# Substitutions in a nanobody against phosphoribosyl-ATP pyrophosphatase

The target was phosphoribosyl-ATP pyrophosphatase from Deferribacterales.

Target sequence: MNVEIIEKLVEVVRERKANPSDNSYTCQLLNGGSNKIIKKLGEENAELIKAILTEDDKDVAGETADLLYHLIVALEFRNVQFEDVLGVLQERFGKSGIRK

Starting nanobody, numbered sequentially along the chain: EVQLLESGGGEVQPGGSLRLSCAASGFTFSKFWMSWYRQAPGKQREWVSTIAKDGDTSYAESVKGRFTISRDNAKNTLYLQMSSLRAEDTAVYYCAAILVRNGDFDIGDPALANYWGQGTLVTVKP

Here is the predicted structure of the unmutated complex.
């Protein structure tokens, strides 16, 4: 399983945030602010749910990719590093063997 | 077979209005972004406006405030309402359908279009 594409996508979103372009879709999302980004997250999540229920495997993969992209944009908008999310997952995975 | 068929072009006086339509068939219209482009004689094809599958709109600076893009997914039809028309709006107007992969892309890049219509002529007279 190759996750390098996720790293590349995060880098593209960071580049657009640092060097805005009028025609970039990522820049339009970032410039639209929290209201636009939250709306898009809700819509892409609904499309993924619909795809899981009623569409084929390719559509499910496509809608999952759409949601993942918009999640990365939302994290960058809030200045939450994707690495921090991975850190949370790693910490929780490590704690699964801790007994109290 | 995919078809995009533009209509509604014609001659109009400066300051006038026209409404263009693009009837689509052969693909799932609601999953595509839709765009209008135009090409004046001897000029390169120019992006006019785009409407996303969810209804968000974008416009070239030259048409902002004068043109309104819309879509009717139940009728598989794209529209362009043009008002305050000027001589520089004279062109053949093309409908385009785009299956956008998410990720960063330039809105209005004609290389993204999967399908093109044949065009409808709009002439704004002096």
């Amino acid at each position: 399983m190759n996750v390098e594409i996720i790293e590349k996508l995060v880098e593209v979103v960071r580049e657009r945030k640092a060097n805005p372009s009028d025609n970039s879709y990522t820049c339009q999302l970032l410039n639209g602010g929290s209201n636009k980004i939250i709306k898009k997250l809700g819509e892409e999540n609904a499309e993924l749910i619909k795809a899981i229920l009623t569409e084929d495997d390719k559509d499910v993969a496509g809608e999952t990719a759409d949601l993942l992209y918009h999640l990365i944009v939302a994290l960058e908008f809030r200045n939450v590093q994707f690495e921090d999310v991975l850190g949370v997952l790693q910490e929780r995975f490590g704690k699964s063997g801790i007994r109290k | 077979e995919v078809q995009l068929l533009e209509s509604g072009g014609g001659e109009v006086q400066p300051g006038g209005s026209l409404r263009l339509s693009c009837a689509a068939s052969g693909f799932t219209f609601s999953k595509f972004w839709m765009s209008w482009y135009r090409q004046a004689p001897g000029k390169q094809r120019e992006w006019v406006s785009t409407i996303a599958k969810d209804g968000d709109t974008s416009y070239a600076e030259s048409v902002k405030g004068r043109f309104t893009i819309s879509r009717d997914n139940a009728k598989n039809t794209l529209y362009l309402q043009m008002s305050s028309l000027r001589a520089e709006d004279t062109a053949v107007y093309y409908c385009a359908a785009i299956l956008v992969r998410n990720g960063d892309f330039d809105i209005g890049d004609p290389a993204l279009a999967n399908y093109w219509g044949q065009g409808t002529l709009v002439t704004v007279k002096p």

However plausible they appear, all structures and binding effects described here were computed rather than measured.

## The CDR loops and their target partners

Variant 1 combined Phe105His and Ile107Leu in the binder's CDR3. With both present, its hold on the target was predicted to loosen. In the parent, meaning the best design so far, Phe105 and Ile107 both lay against target Tyr25 and formed main-chain hydrogen bonds with target Tyr25 and Asn23, respectively. The variant could not be placed reliably on the target, and neither substitution could be blamed alone.

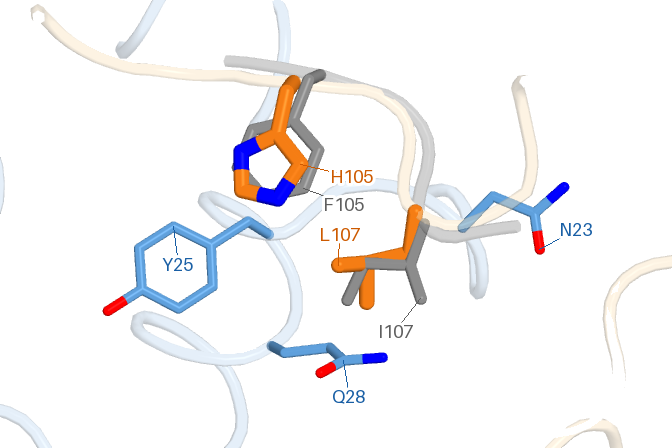
Phe105His and Ile107Leu beside target Asn23, Tyr25 and Gln28, with old side chains in gray, new ones in orange and target residues in blue. In every panel, a dashed line is a polar contact in that particular model; the discussion ignores those that don't recur across predictions.

Variant 2 paired Asp54Glu in CDR2 with Ile107Leu, a change that seemed to hurt predicted binding. Binder Asp54 had formed a salt bridge with target Lys40 while resting against the like-charged target Glu43. Glutamate kept the charge on a longer side chain, but the modelled complex was too uncertain to show where it went.

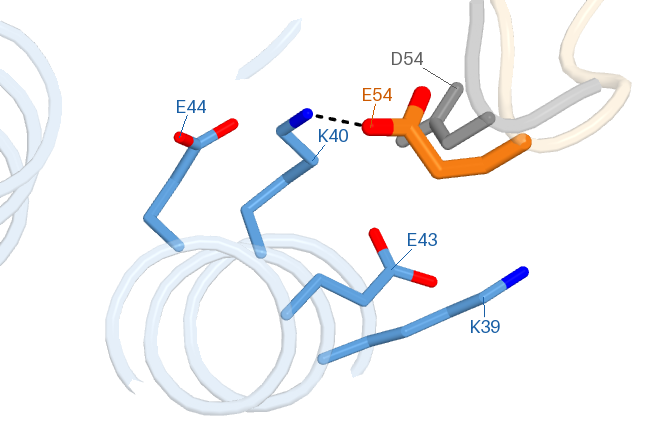
Asp54Glu near target Lys39, Lys40, Glu43 and Glu44.

Variant 3 carried Asp104Tyr and Ile107Leu, and its computed affinity came out behind the parent's. Asp104, in CDR3, had made a salt bridge with target Arg16 and hydrogen bonds with target Ser24 and Thr26. No dependable binding geometry emerged. A bulky, neutral ring would probably suit that polar site poorly, although Ile107Leu may also have contributed.

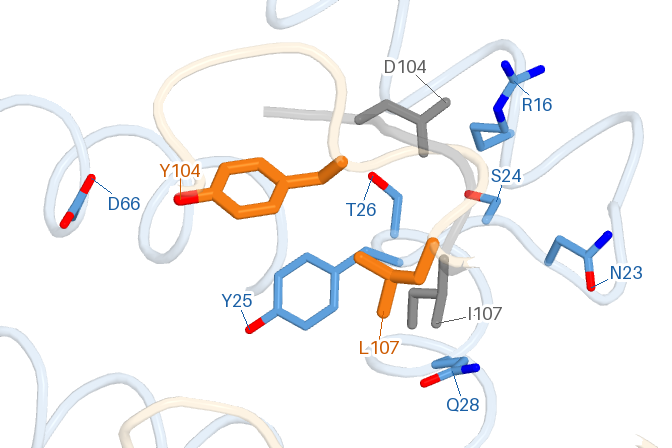
Asp104Tyr and Ile107Leu, laid onto the parent's pose, near target Arg16, Asn23, Ser24, Tyr25 and Thr26.

Variant 4 contained Phe105Ser alone, and what this did to predicted binding was weaken it. Serine could in principle keep the main-chain hydrogen bond with target Tyr25, but it had no ring to set against that residue. Lost packing was therefore a likely cause, though the variant's own contacts were unresolved.

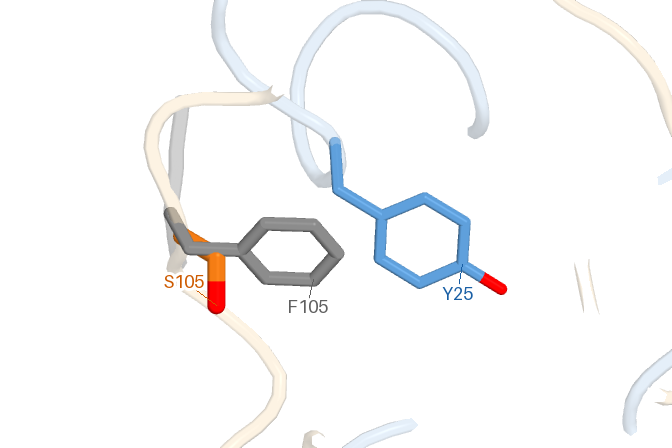
Phe105Ser beside target Tyr25.

Variant 5 introduced Lys31Tyr in CDR1. With this substitution, the binder's grip was expected to slacken. Lys31 had formed a salt bridge with Glu55 in a target loop, which an uncharged tyrosine could not reproduce. The new residue's position remained uncertain, but the result suggested that the positive charge was useful. The starting design remained the parent.

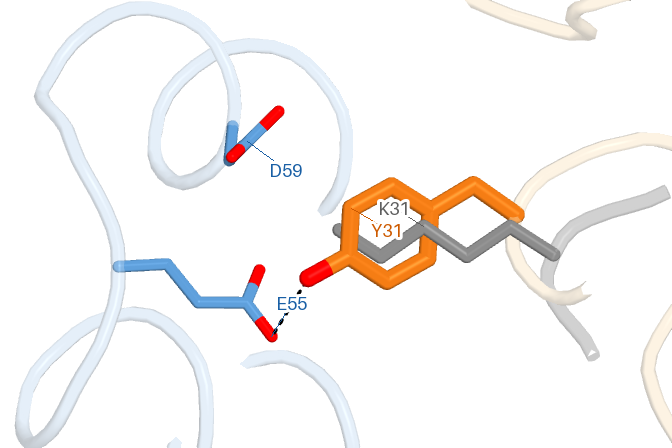
Lys31Tyr near target Glu55 and Asp59.

## CDR2 and the surroundings of target Tyr25

Variant 6 combined Ala52Glu and Asp54Lys in CDR2, which seemed to help predicted binding. Ala52 had made no lasting contact, whereas Glu52 formed a salt bridge with target Lys40. Position 54 gave up its own bridge to Lys40, and its new lysine lay along target Glu43 and Glu47, pairing with the latter.

The two residues thus matched neighboring positive and negative patches on the target, apparently outweighing a new approach of binder Asp56 to the like-charged target Glu43. Both substitutions were carried forward.

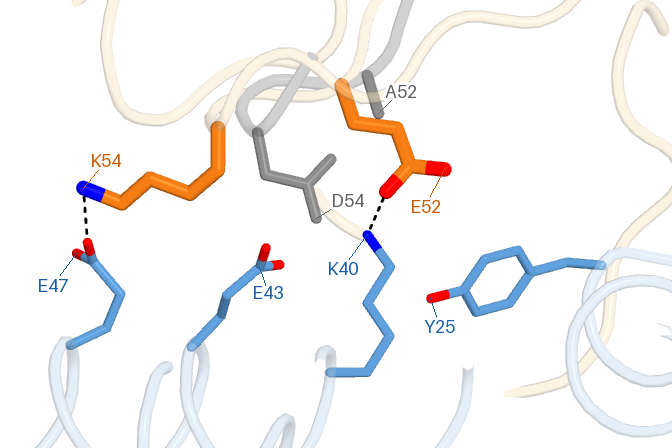
Ala52Glu and Asp54Lys with target Tyr25, Lys40, Glu43 and Glu47.

Variant 7 added Glu52Leu and Phe105Tyr, and its modelled affinity fell behind that of the new parent. Leu52 exchanged the salt bridge with target Lys40 for packing against target Tyr25. Tyr105 kept the main-chain hydrogen bond with Tyr25 but lost the packing, and binder Ile107 lost contact with target Gln28. Any of these losses could have contributed.

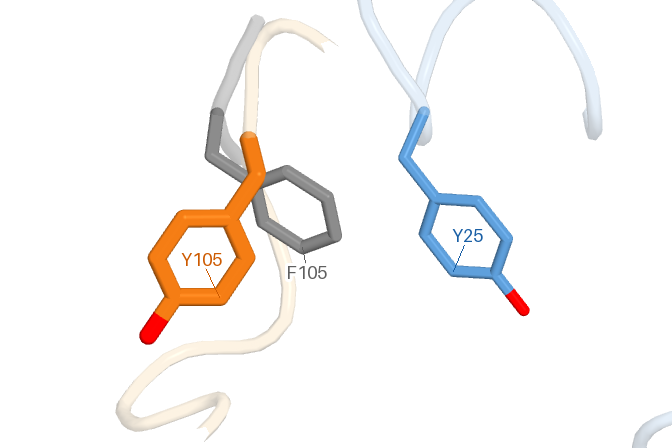
Phe105Tyr beside target Tyr25.

Variant 8 joined Trp33Phe in CDR1 to Gly108Thr in CDR3, and their predicted effect was to strengthen binding. The smaller ring of Phe33 still met target Tyr25. Thr108 rested against target Asn23, where glycine had made no steady contact, and binder Ile107 gained packing with Asn23 as binder Asp106 lost it. A closer fit around this target loop was plausible, but neither substitution was tested alone. Both entered the parent.

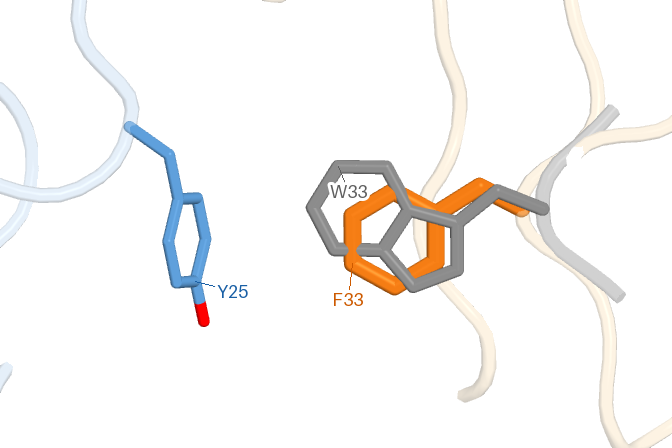
Trp33Phe beside target Tyr25.

## Charged contacts of CDR2 and CDR3

Variant 9 carried Asp56Glu and Asp104Tyr. With this pair, the binder's hold was predicted to loosen greatly. Asp56 had bridged to target Lys39 and Lys40, while Asp104 had engaged target Arg16 and the stretch from Ser24 to Thr26. Two sets of polar contacts were thus put at risk together, and no trustworthy arrangement of the complex was found.

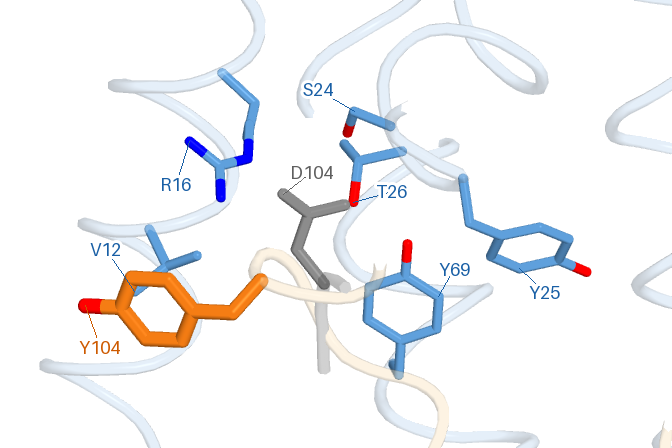
Asp104Tyr among target Val12, Arg16, Ser24, Tyr25, Thr26 and Tyr69.

Variant 10 made the single substitution Lys54Asp, which seemed to do little to predicted binding. The salt bridge with target Glu47 was replaced by bridges with target Lys39 and Lys40, although the aspartate sat near the like-charged target Glu43. Either charge could evidently find partners here. This hinted that Glu52 had mattered more in variant 6, without proving it. The parent kept Lys54.

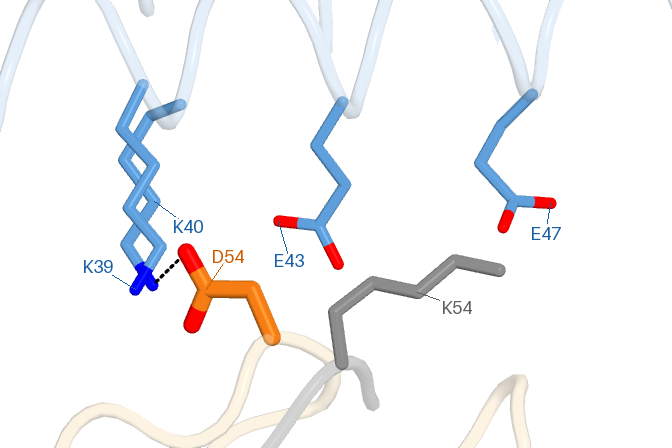
Lys54Asp with target Lys39, Lys40, Glu43 and Glu47.

Variant 11 combined Lys53Ile and Phe105Leu, and its computed affinity came out far behind the parent's. Lys53, in CDR2, had formed salt bridges with target Glu44, Glu63 and Asp66. Isoleucine offered this acidic cluster no countercharge, and leucine removed an aromatic partner of target Tyr25. Both losses were plausible causes, but the variant's placement was too doubtful to reveal its contacts.

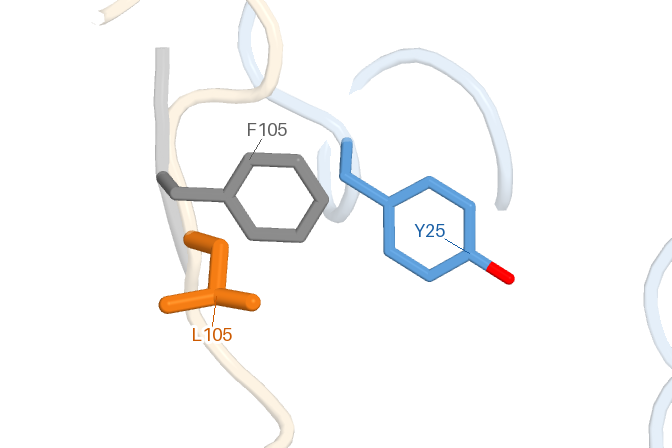
Phe105Leu beside target Tyr25.

## Along CDR3

Variant 12 contained Arg101Asp and Ile107Val, which together weakened modelled binding. Arg101 had paired with target Asp59, whereas Asp101 only grazed target Ala65 and Asp66. Val107 retained the contacts of isoleucine, and binder Glu52 gained a salt bridge with target Lys36. The contacts pointed toward the charge reversal beside an acidic surface, although a cost from the smaller valine could not be excluded.

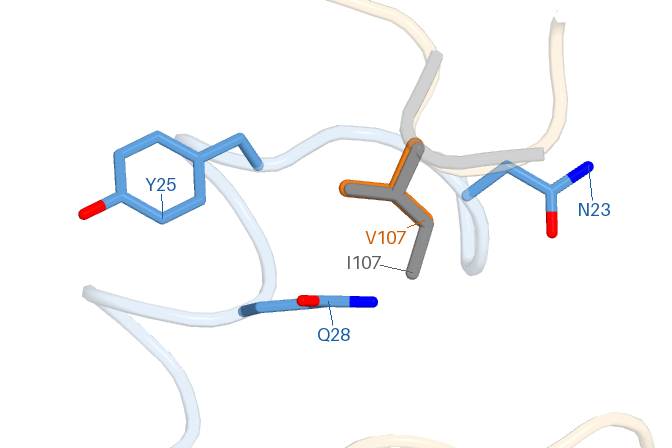
Ile107Val with target Asn23, Tyr25 and Gln28.

Variant 13 carried only Asp104Gln. With glutamine in place, the binder's hold was expected to loosen sharply. Gln104 lay against target Leu9 and Val12, but the salt bridge with target Arg16 was gone, as were the hydrogen bonds with target Ser24, Tyr25 and Thr26. Polarity alone was apparently insufficient. The site seemed to require a short, charged group able to meet both the arginine and the nearby backbone.

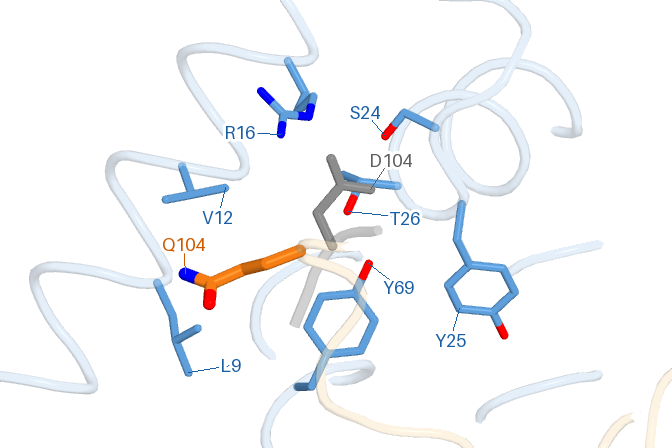
Asp104Gln among target Leu9, Val12, Arg16, Ser24, Tyr25 and Thr26.

Variant 14 isolated Ile107Leu, and the change seemed to hurt predicted binding. Leucine kept the main-chain hydrogen bond with target Asn23 and the packing with target Tyr25 and Gln28, but no longer nestled against Asn23. Because the two residues are isomers, shape was the likely cause. This substitution may therefore have contributed to the outcomes of variants 1 to 3.

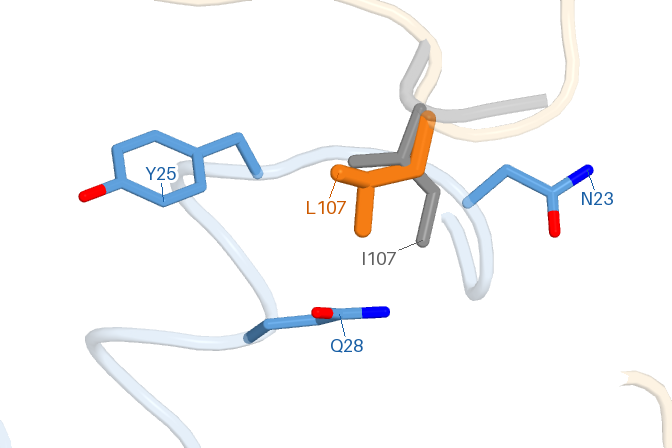
Ile107Leu with target Asn23, Tyr25 and Gln28.

Variant 15 introduced Asn102Gly, and its computed affinity came out far ahead of the parent's. Glycine kept the backbone hydrogen bond to target Asp66 and lost the packing against target Ala65, so its own contacts did not explain the gain.

Removing the side chain may have relieved crowding or allowed a more favorable loop conformation. Consistent with this, the adjacent binder Arg101, previously paired only with target Asp59, now also bridged to target Glu63 and Asp66. This variant became the parent.

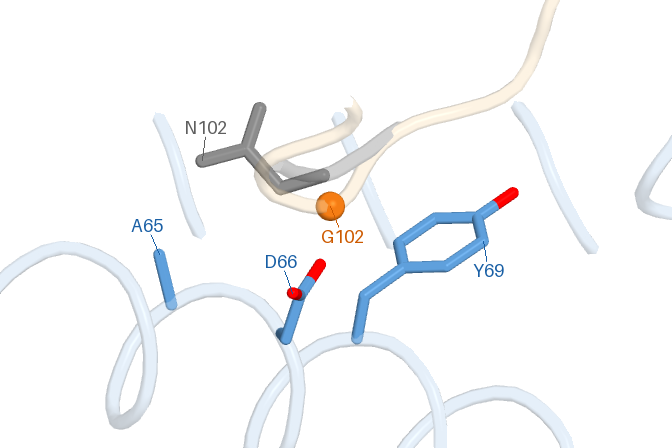
Asn102Gly near target Ala65, Asp66 and Tyr69.

## The target's acidic helical surface and Asn23 loop

Variant 16 combined Arg101Asn and Asp106Gly, and their predicted effect was to weaken binding greatly. Arg101 had rested on target Gly62 amid its acidic partners, while Asp106 had only brushed target Asn23. The variant could not be positioned with confidence. Loss of the arginine's salt bridges was the simplest explanation, though glycine might also have made the loop too flexible.

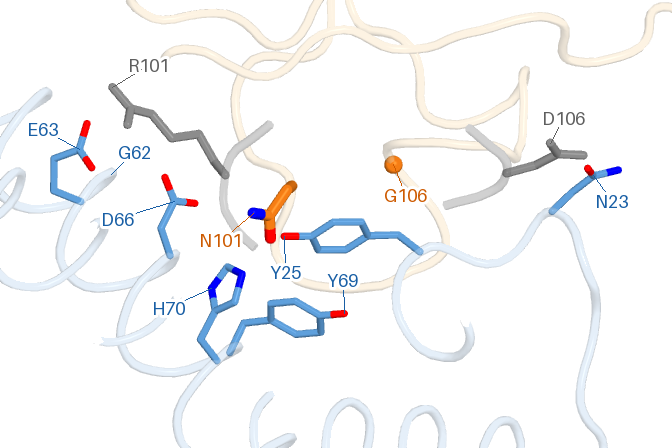
Arg101Asn and Asp106Gly near target Asn23, Tyr25, Gly62, Glu63 and Asp66.

Variant 17 carried Lys54Thr and Asp106Ser. With both present, the binder's grip was predicted to weaken. Thr54 made hydrogen bonds with target Lys40 and Glu43 in place of the salt bridge with target Glu47, and position 106 still scarcely reached target Asn23. Since lysine and aspartate had performed alike at 54, a salt bridge from either charge may have been preferable there, although Asp106Ser was not tested separately.

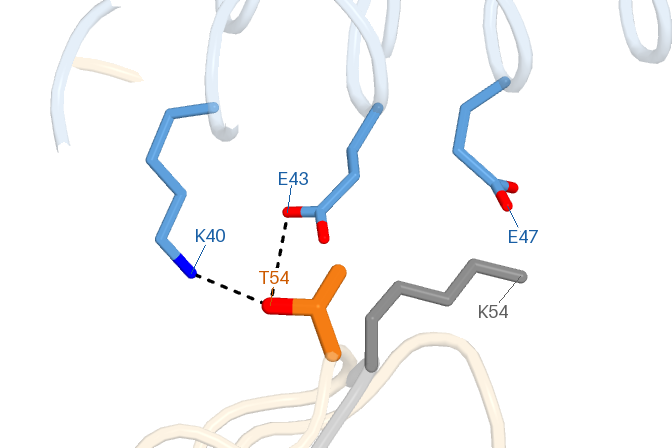
Lys54Thr with target Lys40, Glu43 and Glu47.

Variant 18 made the CDR3 substitution Val100Ile, which seemed to leave predicted binding about the same. Both side chains made only glancing contact with target Asp66, so the extra carbon apparently found little to pack against. Val100 was retained.

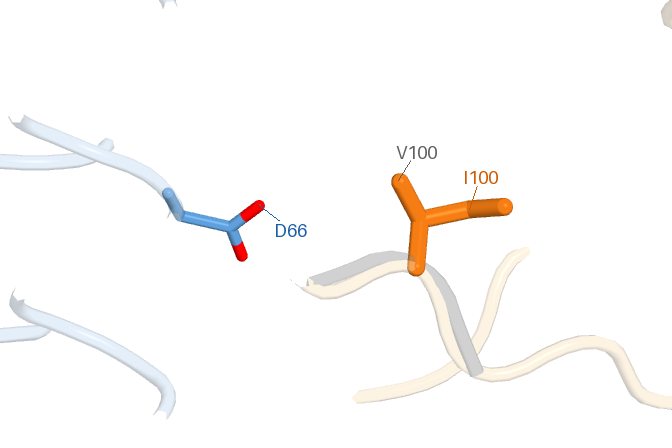
Val100Ile near target Asp66.

## The interface as a whole

The best design was variant 15, which carried Trp33Phe, Ala52Glu, Asp54Lys, Asn102Gly and Gly108Thr. Its predicted binding was far better than that of the starting design, and its interface was modelled with confidence.

Final sequence: EVQLLESGGGEVQPGGSLRLSCAASGFTFSKFFMSWYRQAPGKQREWVSTIEKKGDTSYAESVKGRFTISRDNAKNTLYLQMSSLRAEDTAVYYCAAILVRGGDFDITDPALANYWGQGTLVTVKP

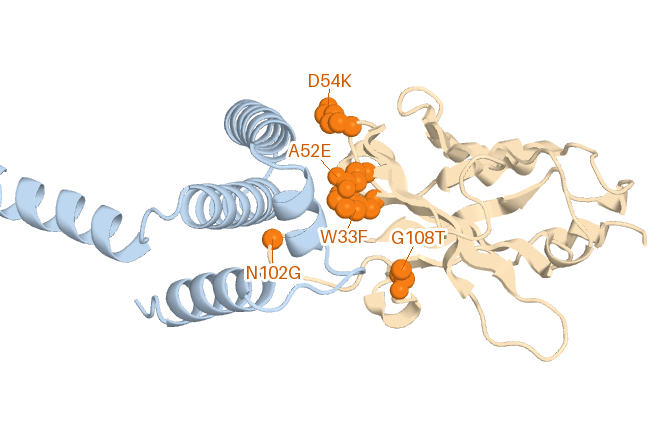
The final complex, with the target in pale blue, the binder in pale orange and side chains that differ from the start as orange spheres.

Against this target, the predictions favored a binder anchored by CDR3. Asp104 supplied a short acidic side chain for target Arg16 and Ser24 to Thr26, and Arg101 a long basic one for target Asp59, Glu63 and Asp66, with glycine beside it at 102. Around target Tyr25 and Asn23, the preferred set was Phe33, Phe105, Ile107 and Thr108, combining aromatic and β-branched packing with main-chain hydrogen bonds.

Elsewhere, the predictions favored matched charges. Binder Lys31 and Lys53 faced acidic target residues, while binder Glu52 and Asp56 faced the patch of target Lys36, Lys39 and Lys40. Binder position 54 accepted lysine or aspartate, and position 100 valine or isoleucine. The clearest change to avoid was replacing Asp104, followed by Phe105Ser, Ile107Leu and Lys31Tyr. Removing the charge at 52, 53 or 101 was also disfavored, though only in variants that carried a second substitution.